The target is an Alphaproteobacteria protein annotated as a drug:proton antiporter, and the sequence used here may be just one domain of it. The site brings together helices, strands and loops, with charged and polar side chains among small hydrophobic patches.

Target sequence: MSLSISVTEDLETCFALRHQVFVEEQGVPVEEEQDALDGSATHLLALQDGVPVGTARIVFNGNTAKIGRVCVLSSTRGTGLGAKLIEAAVDAARARPGVTKAKLGAQIHALGFYEKLGFTAFGPVYDDAGIDHRDMVRDFT

The binder is a 115-residue nanobody that starts as: QLQLVESGGGLVQAGGSMRLSCAASRNVGDYLVGWHRQAPGKQRELVAKIYGRYTTYADSVKGRFTISRDNTKNTVYLQMNSLKVEDTAVYYCAADDYFLDAEYWGQGTQVTVSS

The two are predicted to dock like this:
Amino acid sequence: MSLSISVTEDLETCFALRHQVFVEEQGVPVEEEQDALDGSATHLLALQDGVPVGTARIVFNGNTAKIGRVCVLSSTRGTGLGAKLIEAAVDAARARPGVTKAKLGAQIHALGFYEKLGFTAFGPVYDDAGIDHRDMVRDFT
Amino acid sequence: QLQLVESGGGLVQAGGSMRLSCAASRNVGDYLVGWHRQAPGKQRELVAKIYGRYTTYADSVKGRFTISRDNTKNTVYLQMNSLKVEDTAVYYCAADDYFLDAEYWGQGTQVTVSS
Repeated sequence: MSLSISVTEDLETCFALRHQVFVEEQGVPVEEEQDALDGSATHLLALQDGVPVGTARIVFNGNTAKIGRVCVLSSTRGTGLGAKLIEAAVDAARARPGVTKAKLGAQIHALGFYEKLGFTAFGPVYDDAGIDHRDMVRDFT
Repeated sequence: QLQLVESGGGLVQAGGSMRLSCAASRNVGDYLVGWHRQAPGKQRELVAKIYGRYTTYADSVKGRFTISRDNTKNTVYLQMNSLKVEDTAVYYCAADDYFLDAEYWGQGTQVTVSS
């Protein structure tokens, strides 16, 4: 039994996972789920015994890595996989020359989860897709 | 520890309207909230769900039922119009916290549609 999380060029598998979680489970319209940033972003894929189970996306802008599109299959929730995906995304961001911080938008009830992963909330509460969020940052220093 | 309480059920004639309420013990704006129903001798089925601004409906109720949310009252509603006898069921509210992988259910409210 093995878990691997790595940067991948297999966008088709990453998009299939996002479709299952965001479109089918959460009801995000198909036309809204992918965006123009996907083609140039860095994508991570989690495999459990060779089976795709989770993914995350990193978009780089200057010294900042923005982590998003984080999802895990329902069968793997409650196992800590989401946290491992975030840490793997942070590790990938740290390895890129010139990148000094990671950012993400967090749903309000999830702030504590990200705080345990070294993120700190900043800025105002804002609405994203009908759900309250705050931005969070983790500095690499 | 999240409590969900349904209300608004009862007897209604076919063609009528009814609104169900699901009162949550705390804010569920970040949850996937759904209405399910179970008719006698049948399996429980999803009727409608809401997550953020996104709503999804079963084909059998599309155009007749509307799910909505009032986060200031911690309440999710199901407006049911043009009711049919086959809509008779116990209606349950459920909330799913994707982040903590927790699912919560109410006790249900009976809706009876008479011809």

Every structure and binding change here is computed, not measured in the lab. Numbering runs sequentially along each chain, not by an antibody scheme. All edits are to the binder, and each candidate is compared with its parent, the best design so far.

The first candidate pairs G29A in CDR1 with D96L in CDR3, and it is a keeper, predicted to bind the target better. The starting nanobody cannot be placed reliably on the target, but this one can. A29 only grazes target I131, and L96 has no lasting contact. Stiffening one loop or removing a charge from the other may help indirectly, though the two effects cannot be separated. Both edits carry forward.

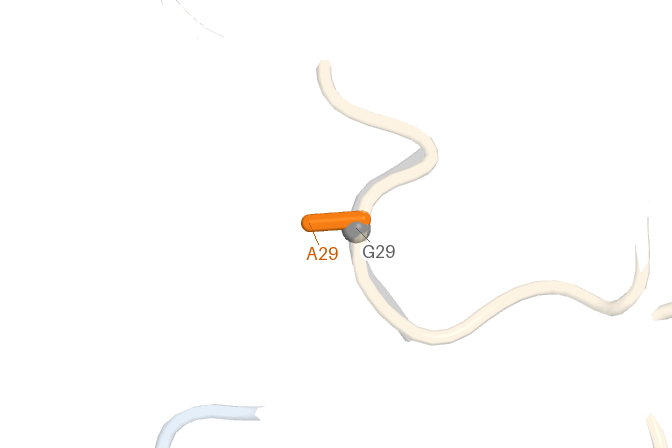
G29A, with the old side chain in gray and the new in orange; target residues, blue in these close-ups, are too distant to appear here. Here and below, any dashes link polar atoms that lie close in one sampled model; some don't hold up in repeat predictions, and the text doesn't count them.

For this binder, V28I is modelled as binding-neutral. Neither valine nor the slightly larger isoleucine holds a contact with the target from this CDR1 position, so the extra carbon probably has nothing to work with. The parent stays.

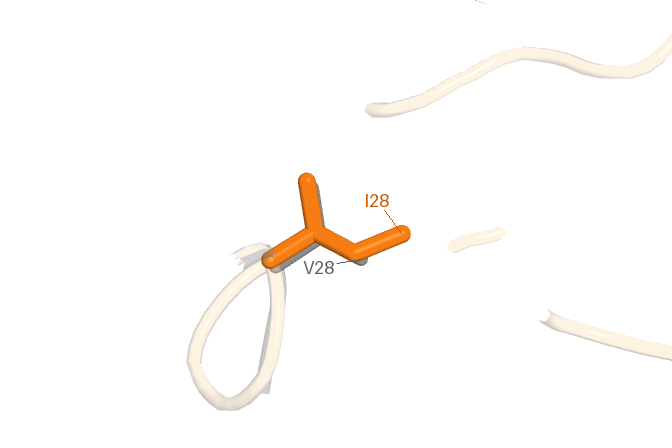
V28I, with no target residue near enough to draw.

In silico, Y31F should raise affinity for the target. The CDR1 tyrosine has no stable partner, whereas phenylalanine rests against target H109. Losing the hydroxyl may let the ring settle there without taking a polar group out of water. Binder F99 also reaches target F113, but it does that with V28I too, to no benefit. Y31F joins the parent.

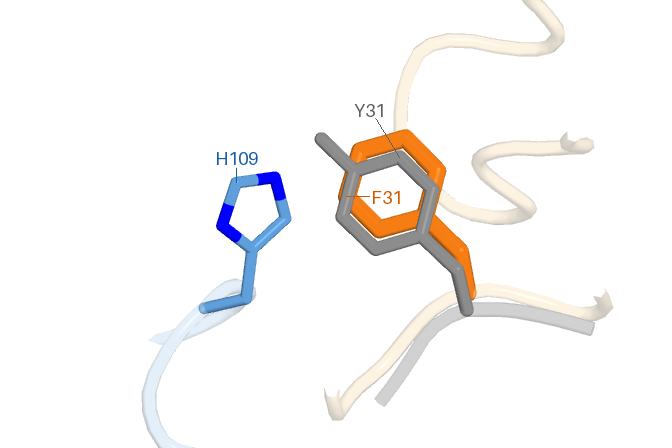
Y31F beside target H109.

According to the structural model, L96W with Y98W sharply decreases binding. In the parent's CDR3, L96 brushes target E25 and R77, while Y98 lies against E25, Q26 and R77. With both edits, no reliable binding arrangement remains. Two tryptophans may be too bulky for one polar patch, and neither is kept.

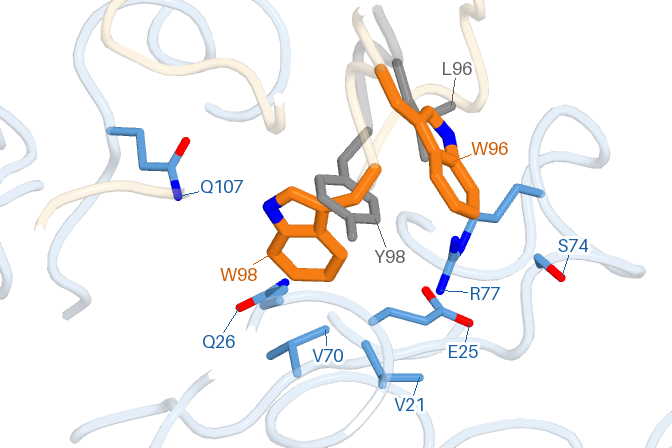
L96W and Y98W, with target residues including E25, Q26 and R77.

T55I on the target is a probable wash. Swapping this CDR2 threonine's hydroxyl for more hydrocarbon likely matters little because neither side chain keeps in touch with the target. T55 remains.

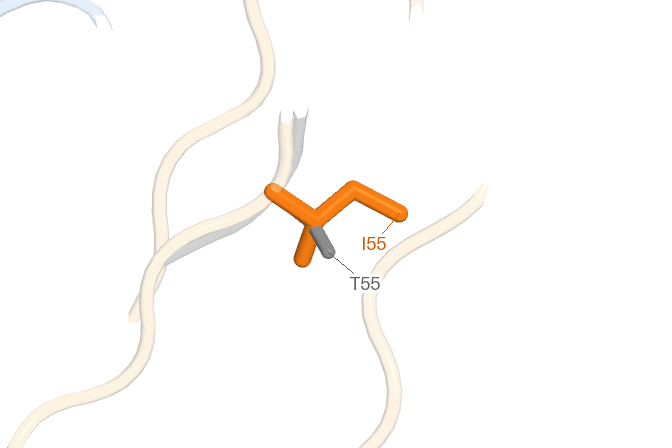
T55I, with no target residue within drawing distance.

After Y54H, Y98N and D101H, the predicted affinity is far lower. In CDR2, Y54 normally covers target G27, V28, P29 and A129 and hydrogen-bonds to E32. In CDR3, Y98 sits on the target's E25, Q26 and R77, and D101 meets R77 and G78, hydrogen-bonding to the G78 backbone. The candidate has no dependable placement, plausibly because it shrinks two well-used side chains and removes a negative charge beside an arginine. No single edit can be blamed, and all are discarded.

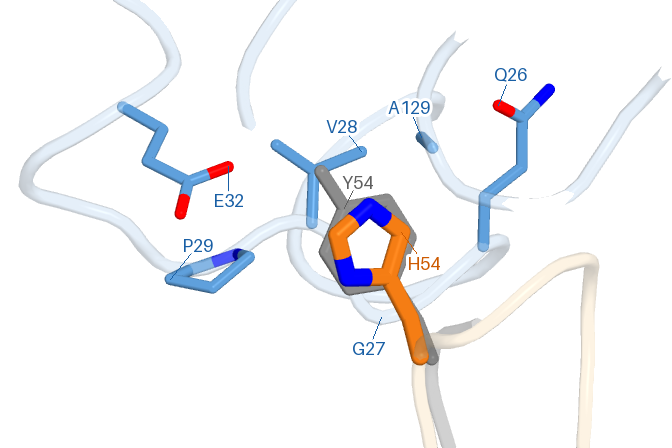
Y54H, with target residues including G27, V28, P29, E32 and A129.

The F99L variant is a keeper, expected to bind the target better. Phenylalanine at this CDR3 position contacts target A110, F113 and Y114. Leucine keeps A110 and F113 but trades Y114 for H109, and binder D30 gains a hydrogen bond to that same histidine. A smaller hydrophobic side chain may let CDR3 and CDR1 seat more comfortably around it. This becomes the parent.

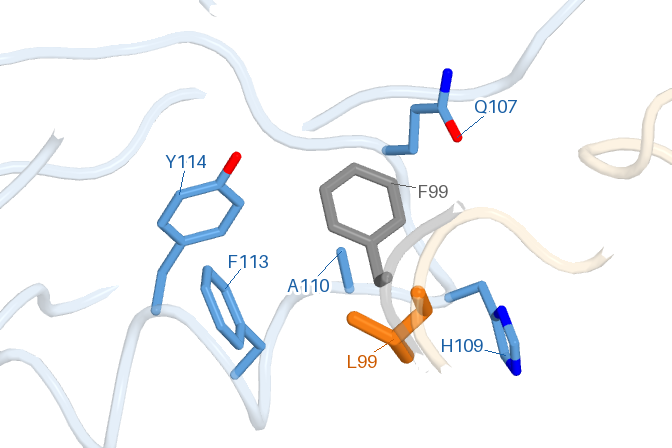
F99L among target Q107, H109, A110, F113 and Y114.

For this binder, A29S is predicted to be binding-neutral. Alanine skims target I131 from CDR1, and serine skims both I131 and H109. The added hydroxyl finds no hydrogen bond to the target, which fits a position on the rim of the interface. A29 stays.

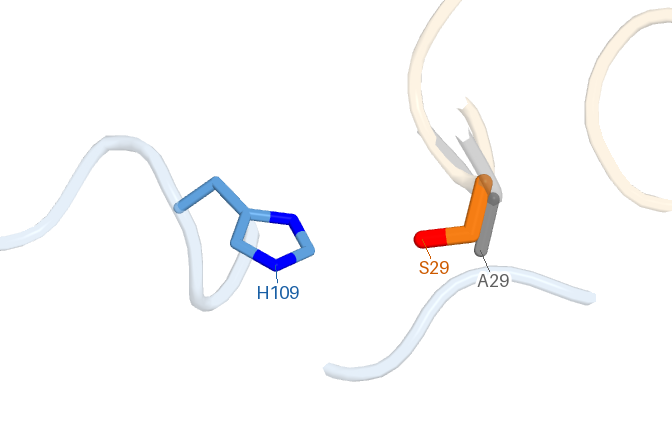
A29S near target H109.

In silico, Y54L, L96K and D101L together should greatly lower affinity. Leucine cannot make Y54's hydrogen bond to target E32 or D101's to the target G78 backbone, and lysine brings a positive charge to a position near both E25 and R77 of the target. Any of these could be why the nanobody no longer settles convincingly on the site. The parent is retained.

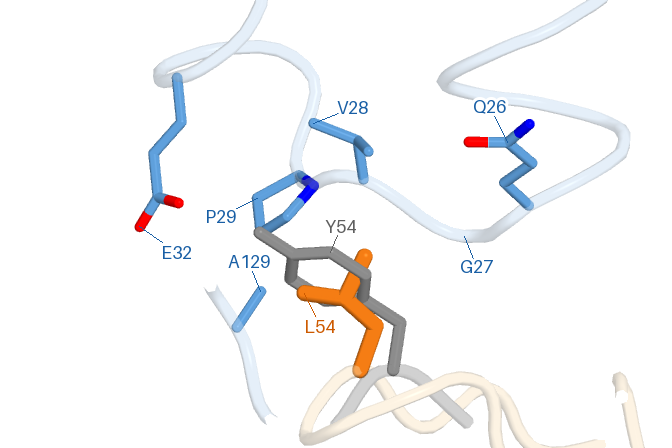
Y54L, with target residues including G27, V28, P29, E32 and A129.

According to the structural model, combining F31Y, L99F and L100I strongly decreases binding. In this comparison, positions 31 and 100 have no persistent target contact before or after. F99 keeps target H109 and A110 but lacks leucine's contact with F113, and binder D101 loses both its packing and its hydrogen bond at target G78. Two of the edits undo earlier gains, which probably contributes, while the part played by L100I is unknown. None carries forward.

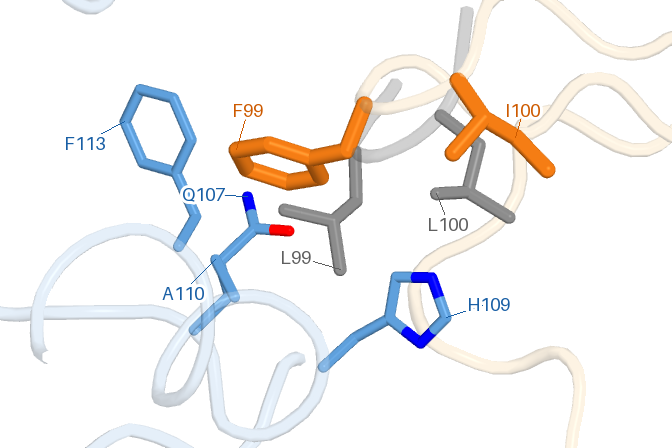
L99F and L100I with target Q107, H109, A110 and F113.

D30W comes out of the model as a probable wash. The CDR1 aspartate both touches and hydrogen-bonds to target H109, and tryptophan keeps only the packing. Its broad ring may offset the lost bond, or the bond may be worth little. The parent keeps D30.

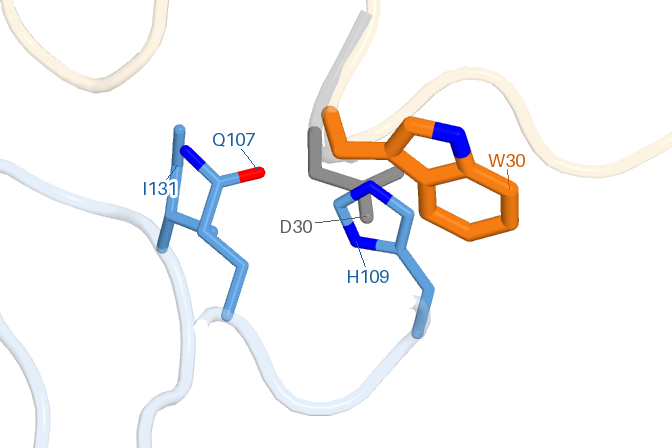
D30W with target Q107, H109 and I131.

After L99V, L100E and D101T in CDR3, the computed affinity is higher. V99 holds target H109 and A110 while giving up F113. E100, like the leucine before it, has no regular partner. T101 stays against target R77 and G78 but lacks aspartate's bond to the backbone. Elsewhere, binder Y98 gains a hydrogen bond to target Q26, and binder D30 loses its bond to H109. The loop may be settling in a way that suits Y98, but the credit belongs to the set, and all three edits enter the parent.

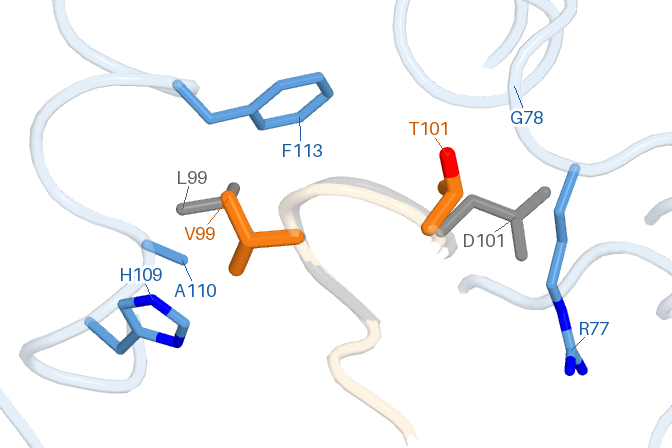
L99V and D101T with target R77, G78, H109, A110 and F113.

The variant with K49H and Y51Q is one to drop, predicted to bind far worse. In the parent's CDR2, K49 hydrogen-bonds to the backbone of target E24 and E25, while Y51 lies against target Q26 and I131 and hydrogen-bonds to Q107. Histidine lacks lysine's reach and steady positive charge, and glutamine lacks tyrosine's ring. Either loss could explain why the complex can no longer be modelled with confidence.

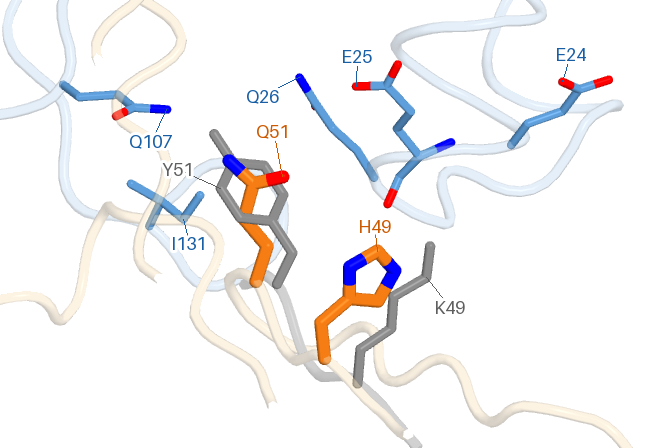
K49H and Y51Q with target E24, E25, Q26, Q107 and I131.

For this binder, K49N with V99I is expected to hinder binding. The short asparagine only brushes target E25 and loses lysine's bonds to the backbone. I99 leaves target H109, keeps A110 and adds F113 and Y114, while binder Y98 loses its bond to target Q26. New hydrogen bonds from binder D30 and T101 to target H109 and G78, respectively, do not make up the difference. Losing the lysine is a plausible cause, but V99I may share the blame. The parent stands.

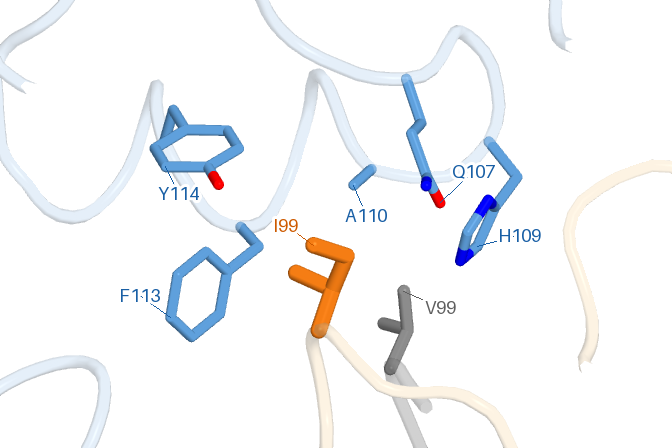
V99I among target Q107, H109, A110, F113 and Y114.

In silico, V99F should lower affinity for the target. Phenylalanine keeps valine's contacts with target H109 and A110 and adds F113, so the contacts alone do not explain the result. Taken with F99L, it suggests that an aromatic ring fits here less easily than a smaller aliphatic group. V99 stays.

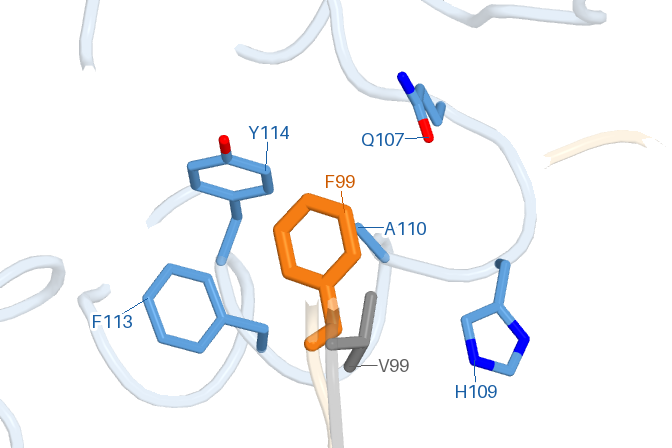
V99F among target Q107, H109, A110, F113 and Y114.

According to the structural model, Y51L greatly decreases binding. Leucine still meets target Q26 and I131 but cannot hydrogen-bond to Q107. CDR3 changes too: Y98 loses its packing with target E25 and its bond to Q26, and V99 shifts from target H109 to F113, although T101 gains a bond to the target G78 backbone. Tyrosine's ring and hydroxyl may therefore help align the wider interface. The edit is not kept.

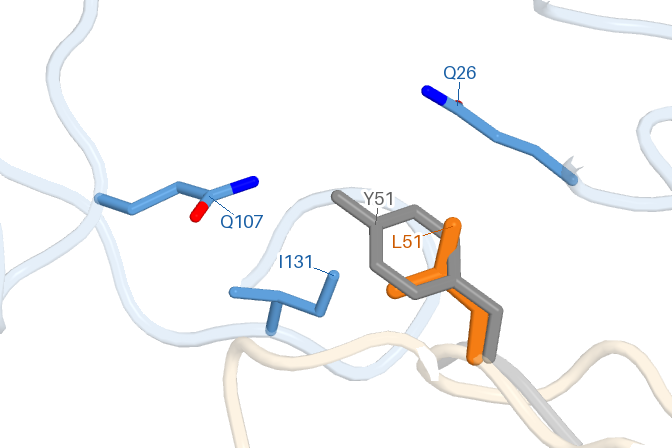
Y51L with target Q26, Q107 and I131.

The best design overall is the candidate that introduces L99V, L100E and D101T. Relative to the start it carries G29A, Y31F, D96L, F99V, L100E and D101T, and it is predicted to bind far better, with a confidently modelled interface.

Final sequence: QLQLVESGGGLVQAGGSMRLSCAASRNVADFLVGWHRQAPGKQRELVAKIYGRYTTYADSVKGRFTISRDNTKNTVYLQMNSLKVEDTAVYYCAALDYVETAEYWGQGTQVTVSS

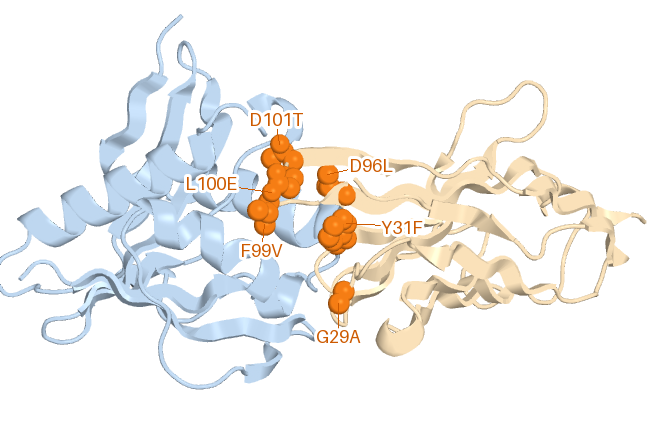
The final complex, with the target in pale blue, the binder in pale orange and the side chains that differ from the start as orange spheres.

The predictions favor a binder that anchors through CDR2, with side chains that combine reach, packing and hydrogen bonding. Y51, bonded to target Q107, has the clearest support, since replacing it alone with leucine is very costly. A long, positive K49 reaches the backbone of target E24 and E25, and Y54 covers target G27 to P29 while bonding to E32, though both are only edited in combinations. R53, never edited, forms a salt bridge with target E32 and a backbone hydrogen bond with A129.

In CDR3, the predictions favor a tyrosine at 98 bonding to target E25 and Q26, and a modest aliphatic side chain at 99, valine or leucine, against target H109 and A110. Position 101 suits a small polar residue, threonine or aspartate, beside target R77 and G78. In CDR1, phenylalanine is preferred to tyrosine at 31, where it joins D30 at target H109. Binder positions 28, 29, 30 and 55 tolerate the single edits tried without gaining from them. The changes to avoid are phenylalanine at 99, paired tryptophans at 96 and 98, and edits that strip out K49 or the tyrosines at 51, 54 and 98.